Side-chain changes in a nanobody against the minor tail protein

The target was the minor tail protein: MAYQKSYRTVVPLEPGTDRDVALWLVRESFERKAEGDALVLVEFAHRDVDAADLPPKAEKQLGRPLTDFEFVEYTGVGRRAEAV

The starting nanobody, numbered sequentially rather than by an antibody scheme, was: EVQLVESGGGLVQPGGSLTLSCAASGFTLADYDMAWYRQAPGKKRELVAGISIRLSTYYMDSVKGRFTISRDNAKNSVYLQMNSLRAEDTAVYYCARISKDEVTGLFTLHWGQGTLVTVSS

This is the structural model for those sequences.
């Protein structure tokens, strides 16, 4: 039975931030986490998240109105390679 | 003062090669993820290649197998080896330092003035 683990983060992007940078670095971070768990990252996805769906503390943590940002949720799945 | 100075651009025929250099000053290169971007006339600036502090690399699909990013932390420099150049590679190329704010999670970029690469028969 293959062992697997999920990874998730939400990244605030202010206007002008290159989404390709965030995509590359978050994917790298998930790959590192999977490697540390002895897994291989086999799924990686992202979607926009409405500010209304964020935790109430998000605006306080950012120190700026949530309408200043776009939010992207990144998800990934690490899975152990099966022996054949 | 943080500075990034690109060099090595020029005019080259299709199929040719160029090596771009990025000399960094005002910060320790080893502590930062670095990237090359390019901007063709009338287009948005796009990420071409990246290299992390752990030497993990990224390449856009159209340059994989042709371009190689590298870093020399002792010389505080980043390089882009460009082989098998095509007309569509014509652009101003920018070196960029990538920062992430630990409190907010925001990414920010610092980049130089750029170096022009023209691929023309």
């Amino acid at each position: 039975m293959a062992y697997q683990k999920s990874y998730r983060t939400v990244v605030p992007l202010e206007p002008g931030t290159d989404r390709d940078v965030a995509l590359w670095l978050v994917r790298e971070s998930f790959e590192r986490k999977a490697e540390g768990d002895a897994l291989v990252l086999v799924e990686f996805a992202h979607r926009d998240v409405d500010a209304a769906d964020l935790p109430p503390k998000a605006e306080k943590q950012l120190g700026r109105p949530l309408t200043d940002f776009e939010f992207v949720e990144y998800t990934g799945v690490g899975r152990r390679a099966e022996a054949v | 003062e943080v500075q990034l100075v690109e060099s090595g651009g020029g005019l080259v025929q299709p199929g040719g090669s160029l090596t771009l250099s990025c000399a960094a000053s005002g910060f320790t290169l080893a502590d930062y993820d670095m990237a090359w971007y390019r901007q063709a006339p009338g287009k948005k600036r796009e990420l071409v290649a990246g290299i992390s502090i752990r030497l993990s690399t990224y390449y856009m699909d159209s340059v994989k197998g042709r371009f190689t990013i590298s870093r020399d932390n002792a010389k505080n420099s980043v390089y882009l080896q460009m082989n098998s150049l095509r007309a569509e590679d014509t652009a101003v190329y920018y070196c960029a330092r990538i920062s992430k704010d630990e409190v907010t999670g925001l990414f920010t970029l610092h980049w130089g003035q750029g170096t022009l690469v023209t691929v023309s028969s």

All structures and effects on binding described here came from computation, not experiment.

The first variant put methionine in place of Gly50 in the binder's CDR2 and alanine in place of Gly105 in its CDR3. Gly50 had grazed target Trp24, and Gly105 target Val11 and Pro12. Incorporating both was predicted to leave affinity about the same, so the starting design remained the parent sequence. Met50 packed against target Val21, Trp24 and Leu25, and binder Arg54 gained a salt bridge to target Glu31, but these added contacts brought no clear advantage.

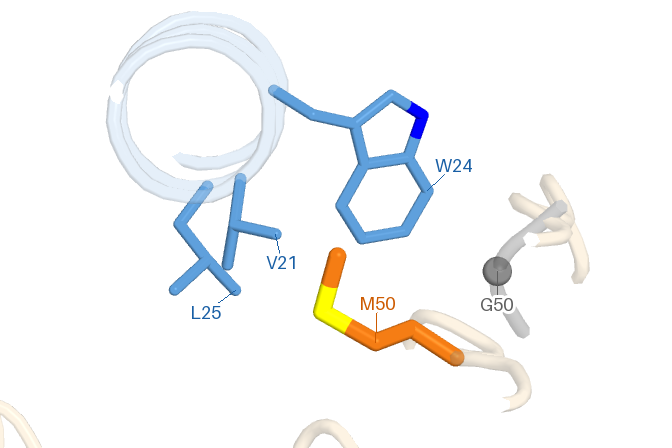
Methionine in place of Gly50 near target Val21, Trp24 and Leu25, with the old side chain gray, the new one orange and target residues blue. Each close-up shows one of several predicted models, with close polar atoms joined by dashes; some don't hold up in repeat predictions, and the text doesn't count them.

Next came proline in place of Gly105, beside target Val11 and Pro12. The bottom line was far poorer predicted binding. The variant could not be placed reliably on the target, perhaps because proline's ring restricted a backbone shape that CDR3 needed.

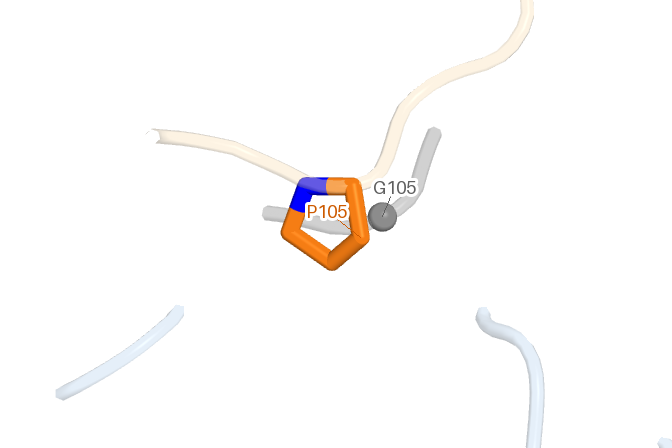
Proline in place of Gly105, overlaid on the parent pose, with no target residue near enough to draw.

Tryptophan in place of Asp33 in CDR1 was paired with isoleucine in place of Phe107 in CDR3. Both old residues had rested against target Leu25, and Phe107 also against target Val11 and Ala22. Adding the pair made modelled binding little different. Trp33 reached target Trp24, Leu25 and Glu28, while Ile107 lost the Leu25 contact, so a gain may have offset a loss.

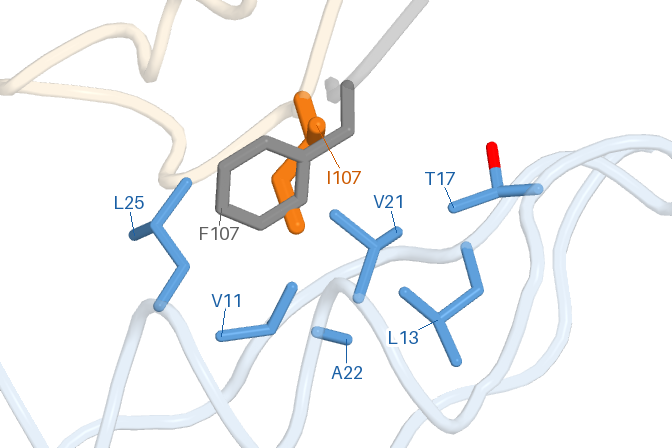
Isoleucine in place of Phe107, with target Val11, Ala22 and Leu25.

Another variant carried alanine in place of Ile98 and valine in place of Leu106, both in CDR3. Ile98 had contacted target Val21 and Trp24, and Leu106 target Pro12 and Phe69. The changes appeared inconsequential for predicted binding. Val106 kept both partners while Ala98 only brushed target Leu25, suggesting that bulk at position 98 was dispensable.

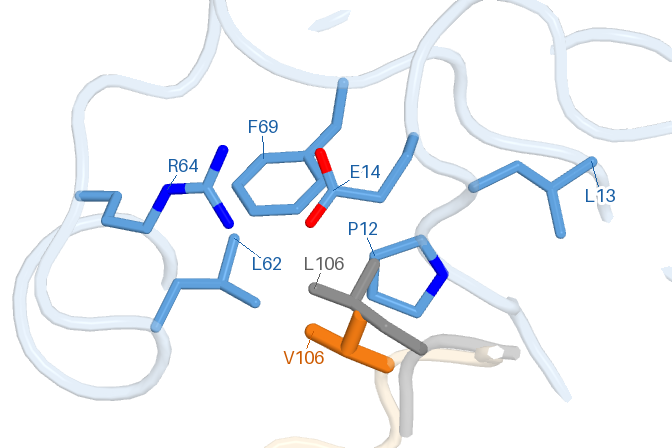
Valine in place of Leu106, with target Pro12, Glu14 and Phe69.

Phenylalanine in place of Arg54 in CDR2 came with valine in place of Thr104 in CDR3. Arg54 had lain against target Arg32, another positive residue, and Thr104 against target Leu62. Relative to the parent sequence, computed affinity was neither clearly raised nor lowered. Both new residues kept those partners, and the pairing of like charges disappeared without evident net benefit.

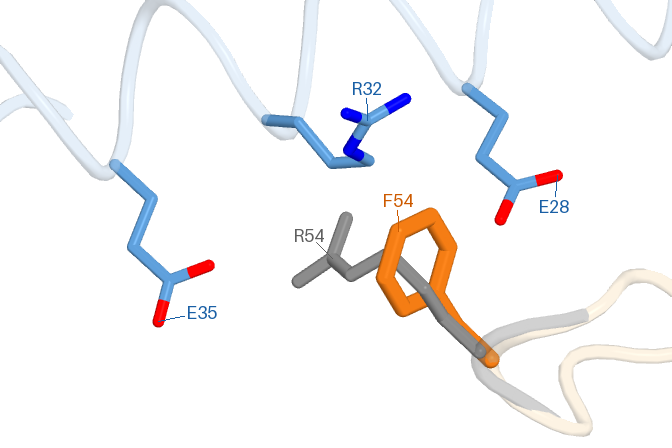
Phenylalanine in place of Arg54, with target Glu28, Arg32 and Glu35.

Tryptophan in place of Thr104 then changed only the residue facing target Leu62. Incorporating it was predicted to reduce affinity sharply. No dependable bound structure emerged, and the large indole ring may not have fitted where threonine sat.

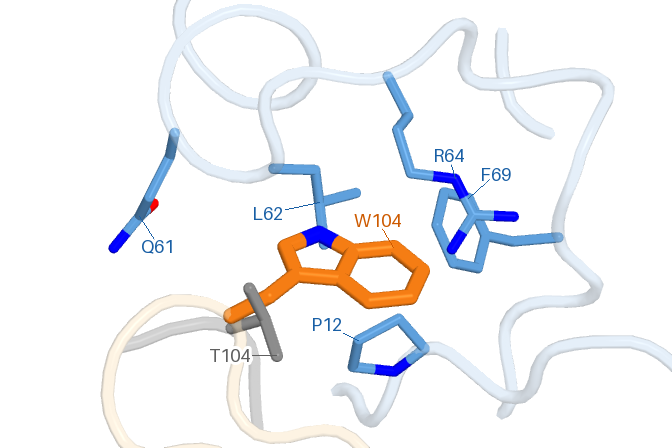
Tryptophan in place of Thr104, overlaid on the parent pose near target Gln61, Leu62 and Phe69.

Valine in place of Thr104, at the same contact with target Leu62, was also tried alone. The result was much poorer modelled binding, with no trustworthy placement. Valine resembles threonine in size but lacks its hydroxyl. That loss could not be the whole explanation, however, since the same valine had been tolerated alongside Phe54. Its effect seemed to depend on the rest of the sequence.

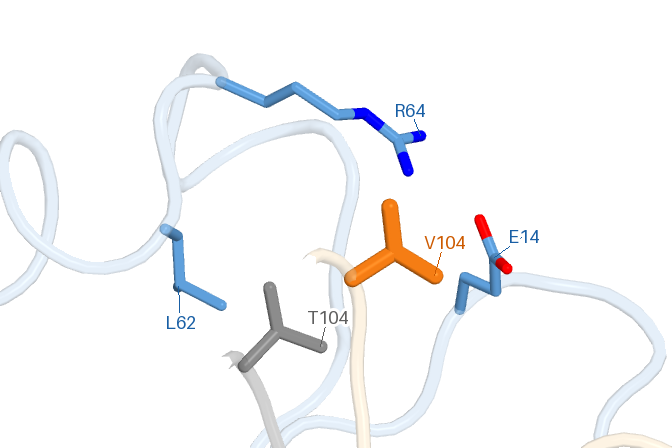
Valine in place of Thr104, overlaid on the parent pose near target Glu14, Leu62 and Arg64.

Further along CDR3, glycine in place of Thr108 accompanied aspartate in place of Leu109. Thr108 had lightly touched target Glu14, and Leu109 target Asp18 and Val21. Adding these changes was expected to make binding far weaker. The interface was left uncertain. Glycine may have loosened the loop, or aspartate may have been repelled by target Asp18.

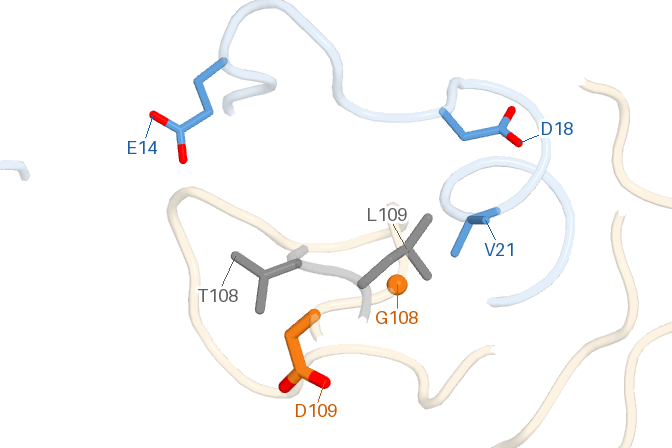
Glycine in place of Thr108 and aspartate in place of Leu109, overlaid on the parent pose near target Glu14, Asp18 and Val21.

In CDR2, phenylalanine in place of Gly50 and histidine in place of Ile51 altered two residues at the edge of target Trp24. Together they appeared highly detrimental to predicted binding. Without a reliable complex, crowding by the phenyl ring and disturbance of the nanobody's fold by histidine both remained possible.

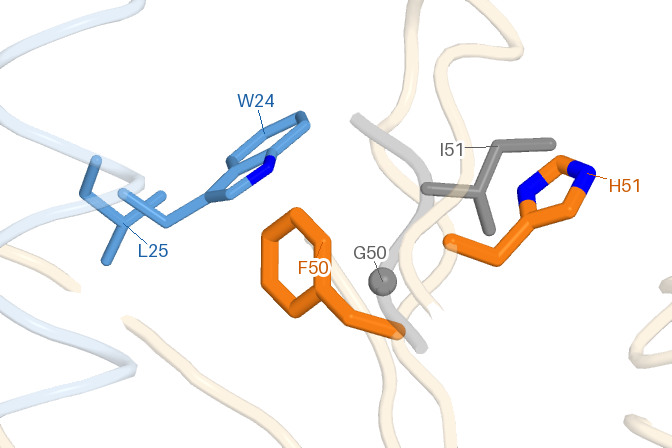
Phenylalanine in place of Gly50 and histidine in place of Ile51, with target Trp24 and Leu25.

Leucine in place of Asp33 was combined with lysine in place of Arg54. The old residues had met target Leu25 and Arg32, respectively. Compared with the parent sequence, predicted affinity was lowered. Lysine retained the positive charge, and leucine might have been expected to suit target Leu25, but there were no dependable contacts to explain the decline.

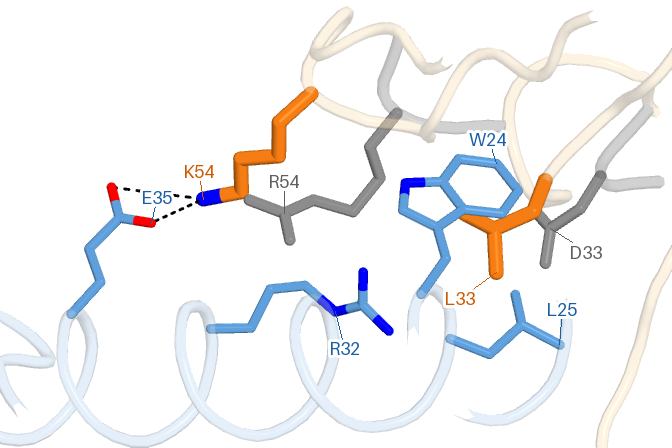
Leucine in place of Asp33 and lysine in place of Arg54, with target Leu25 and Arg32.

Isoleucine in place of Met34 in CDR1 and serine in place of Gly50 in CDR2 changed two residues that had only skimmed target Trp24. Incorporating them reduced computed affinity. The bound arrangement was unresolved. Position 34 usually points into a nanobody's core, so altered loop support was plausible, although serine could also have been responsible.

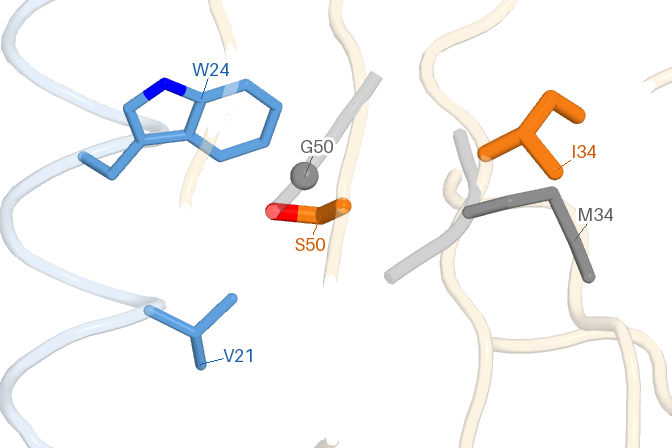
Isoleucine in place of Met34 and serine in place of Gly50, with target Val21 and Trp24.

The following variant had asparagine in place of Ser52 in CDR2 and phenylalanine in place of Ile98. Ser52 had grazed target Trp24 and Glu28, while Ile98 had leaned on target Val21 and Trp24. The upshot was poorer predicted binding, without a convincing bound structure. Both replacements were larger, so either might have crowded target Trp24.

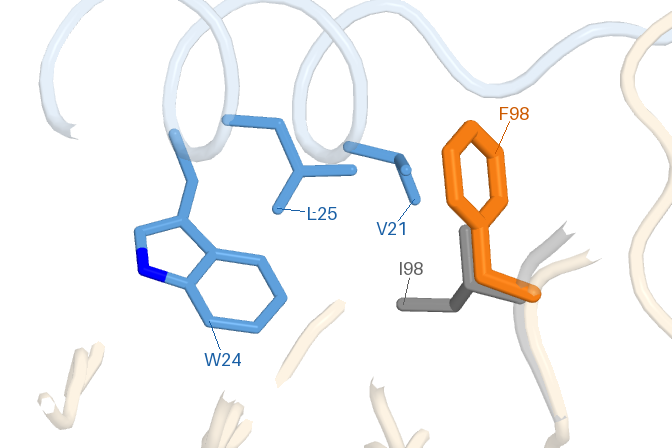
Phenylalanine in place of Ile98, overlaid on the parent pose near target Val21, Trp24 and Leu25.

Arginine went in place of both Thr57 in CDR2 and Lys100 in CDR3. Thr57 had brushed target Trp24, and Lys100 had no steady partner. Adding the arginines was predicted to make binding tighter, and this variant became the parent sequence. Arg57 still only brushed target Trp24, Arg100 lightly touched target Thr9, Val11 and Val26, and binder Phe107 gained packing against target Val26. These modest shifts did not clearly explain the gain or show which arginine mattered.

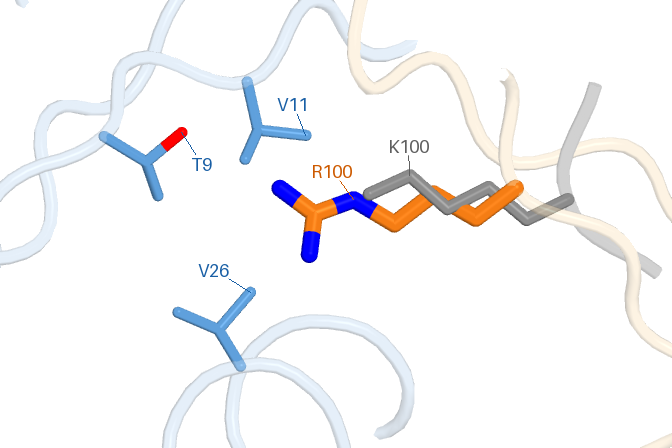
Arginine in place of Lys100, with target Thr9, Val11 and Val26.

On that background came tyrosine in place of Arg54 and asparagine in place of Gly105. Arg54 had lain against target Arg32 and formed a salt bridge with target Glu35, while Gly105 had grazed target Val11 and Pro12. The pair appeared to matter little for modelled binding. Asn105 hydrogen-bonded to target Thr9 and the backbone of Val10, and packed against Val11. Tyr54 stayed on target Arg32 but lost the salt bridge, possibly cancelling a benefit from asparagine.

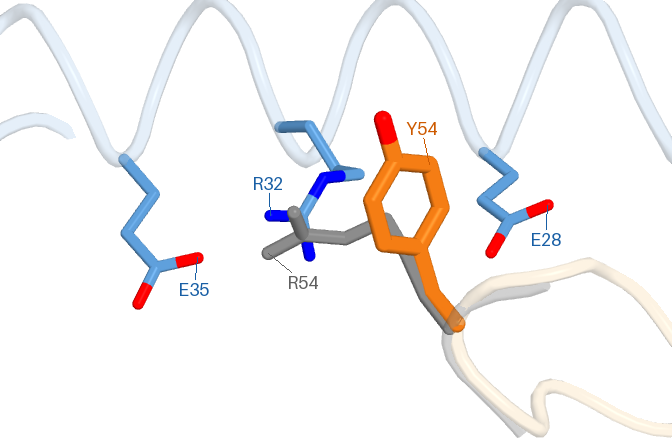
Tyrosine in place of Arg54, with target Glu28, Arg32 and Glu35.

Aspartate in place of Tyr58 changed a CDR2 residue that had packed against target Trp24. Relative to the parent sequence, computed affinity was greatly lowered. Asp58 still touched the tryptophan, but binder Ser56 lost its packing against target Glu28. A small carboxylate probably covered the indole poorly, and its charge may have been unwelcome near target Asp20.

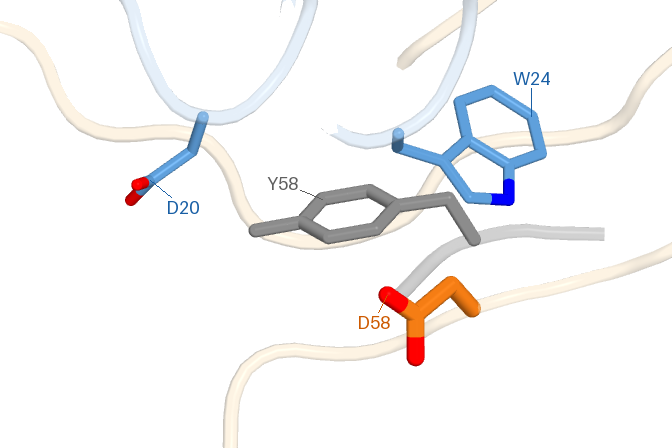
Aspartate in place of Tyr58, with target Asp20 and Trp24.

Phenylalanine in place of Leu109 altered a CDR3 residue with no steady target contact in the parent sequence. Incorporating it boosted predicted affinity, and the change was carried forward. Phe109 packed against target Val21, although binder Phe107 lost its contact with target Val26. The larger ring probably reached a nonpolar surface that leucine had covered poorly.

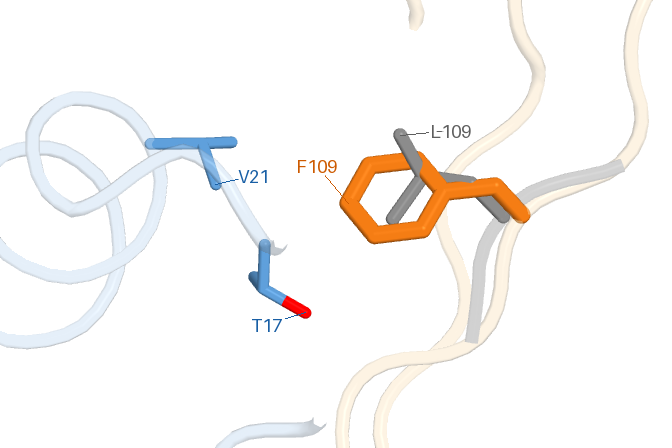
Phenylalanine in place of Leu109, with target Thr17 and Val21.

Asparagine in place of Gly105 was next paired with tyrosine in place of Leu106. Gly105 had skimmed target Val11 and Pro12, and Leu106 had rested on target Pro12 and Phe69. The bottom line was improved predicted binding, and both changes joined the parent sequence. Asn105 again bonded to target Thr9 and the Val10 backbone and packed against Val11. Tyr106 kept leucine's partners and added packing and a hydrogen bond to target Glu14. Gaining polar bonds while preserving nonpolar contact probably helped, though neither change was tested alone.

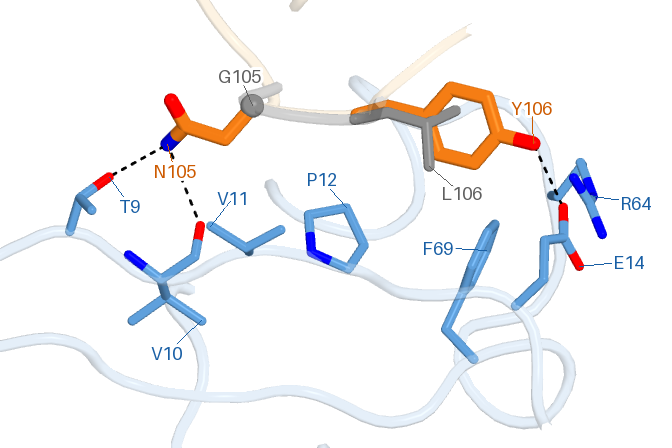
Asparagine in place of Gly105 and tyrosine in place of Leu106, with target Thr9, Val10, Pro12, Glu14 and Phe69.

Phenylalanine in place of Ile51 and tryptophan in place of Arg57 put rings at two CDR2 positions that had scarcely reached target Trp24. Adding them made computed binding little different, and they were not kept. Neither ring engaged the tryptophan more closely, suggesting that these positions were poorly placed to do so.

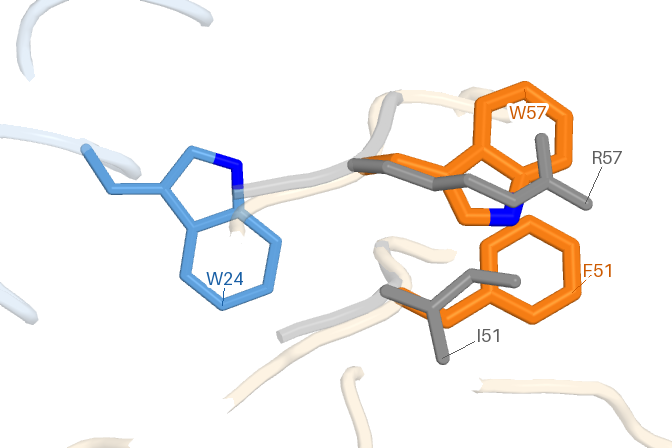
Phenylalanine in place of Ile51 and tryptophan in place of Arg57, with target Trp24.

Isoleucine in place of Ser56 in CDR2 came with serine in place of Phe109. Ser56 had hydrogen-bonded to target Trp24 and packed against Glu28, while Phe109 had covered target Val21. The combination appeared severely detrimental to predicted binding. No reliable complex was obtained. Losing the hydroxyl at 56, the ring at 109, or both could have accounted for this.

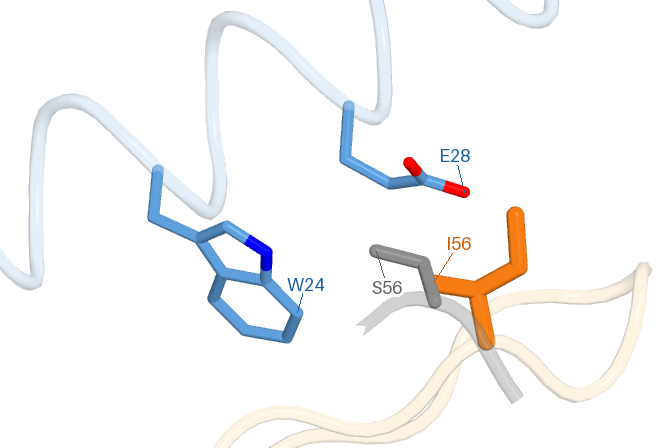
Isoleucine in place of Ser56, with target Trp24 and Glu28.

The best design overall carried Arg57, Arg100, Asn105, Tyr106 and Phe109. It had a confidently modelled interface and was predicted to bind far better than the starting nanobody.

Its sequence was: EVQLVESGGGLVQPGGSLTLSCAASGFTLADYDMAWYRQAPGKKRELVAGISIRLSRYYMDSVKGRFTISRDNAKNSVYLQMNSLRAEDTAVYYCARISRDEVTNYFTFHWGQGTLVTVSS

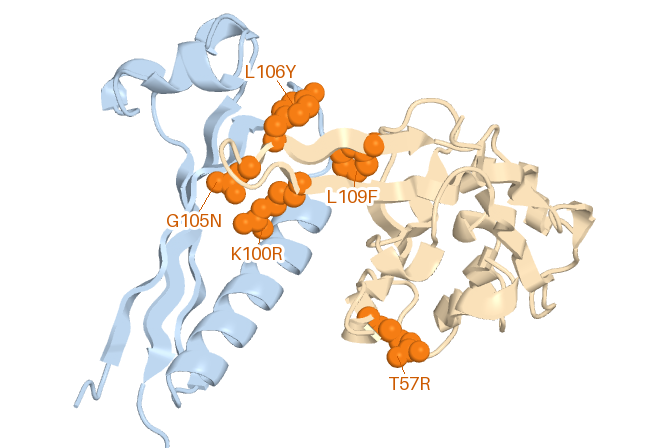
The whole final complex, with the target pale blue, the binder pale orange and side chains that differ from the start as orange spheres.

The predictions favored a binder that covered both the target's helical face around Val21, Trp24 and Leu25 and its strand from Thr9 to Pro12. On the helix, aromatic binder residues served well: Tyr58 against target Trp24, Phe109 against target Val21, and Phe107 bridging target Ala22 and Leu25 to Val11 on the strand. Binder Ile98 added nonpolar packing, while the small hydroxyl side chains of Ser52 and Ser56 bonded to target Glu28 and Trp24. Along the strand, the favored pair was a hydrogen-bonding asparagine at binder position 105 and a tyrosine at 106, which offered a ring to target Pro12 and Phe69 and a hydrogen bond to Glu14. Threonine suited position 104 beside target Leu62, and arginines at 57 and 100 were favored together for unclear reasons.

The predictions argued against aspartate at binder position 58, proline at 105, and tryptophan or valine as a lone change at 104. With less certainty, because the changes came in pairs, they also disfavored small polar or acidic residues at 109. Extra contacts alone were not enough, as the variants with Met50 and Trp33 showed, and the changes that were kept all preserved the main nonpolar contacts while adding to them.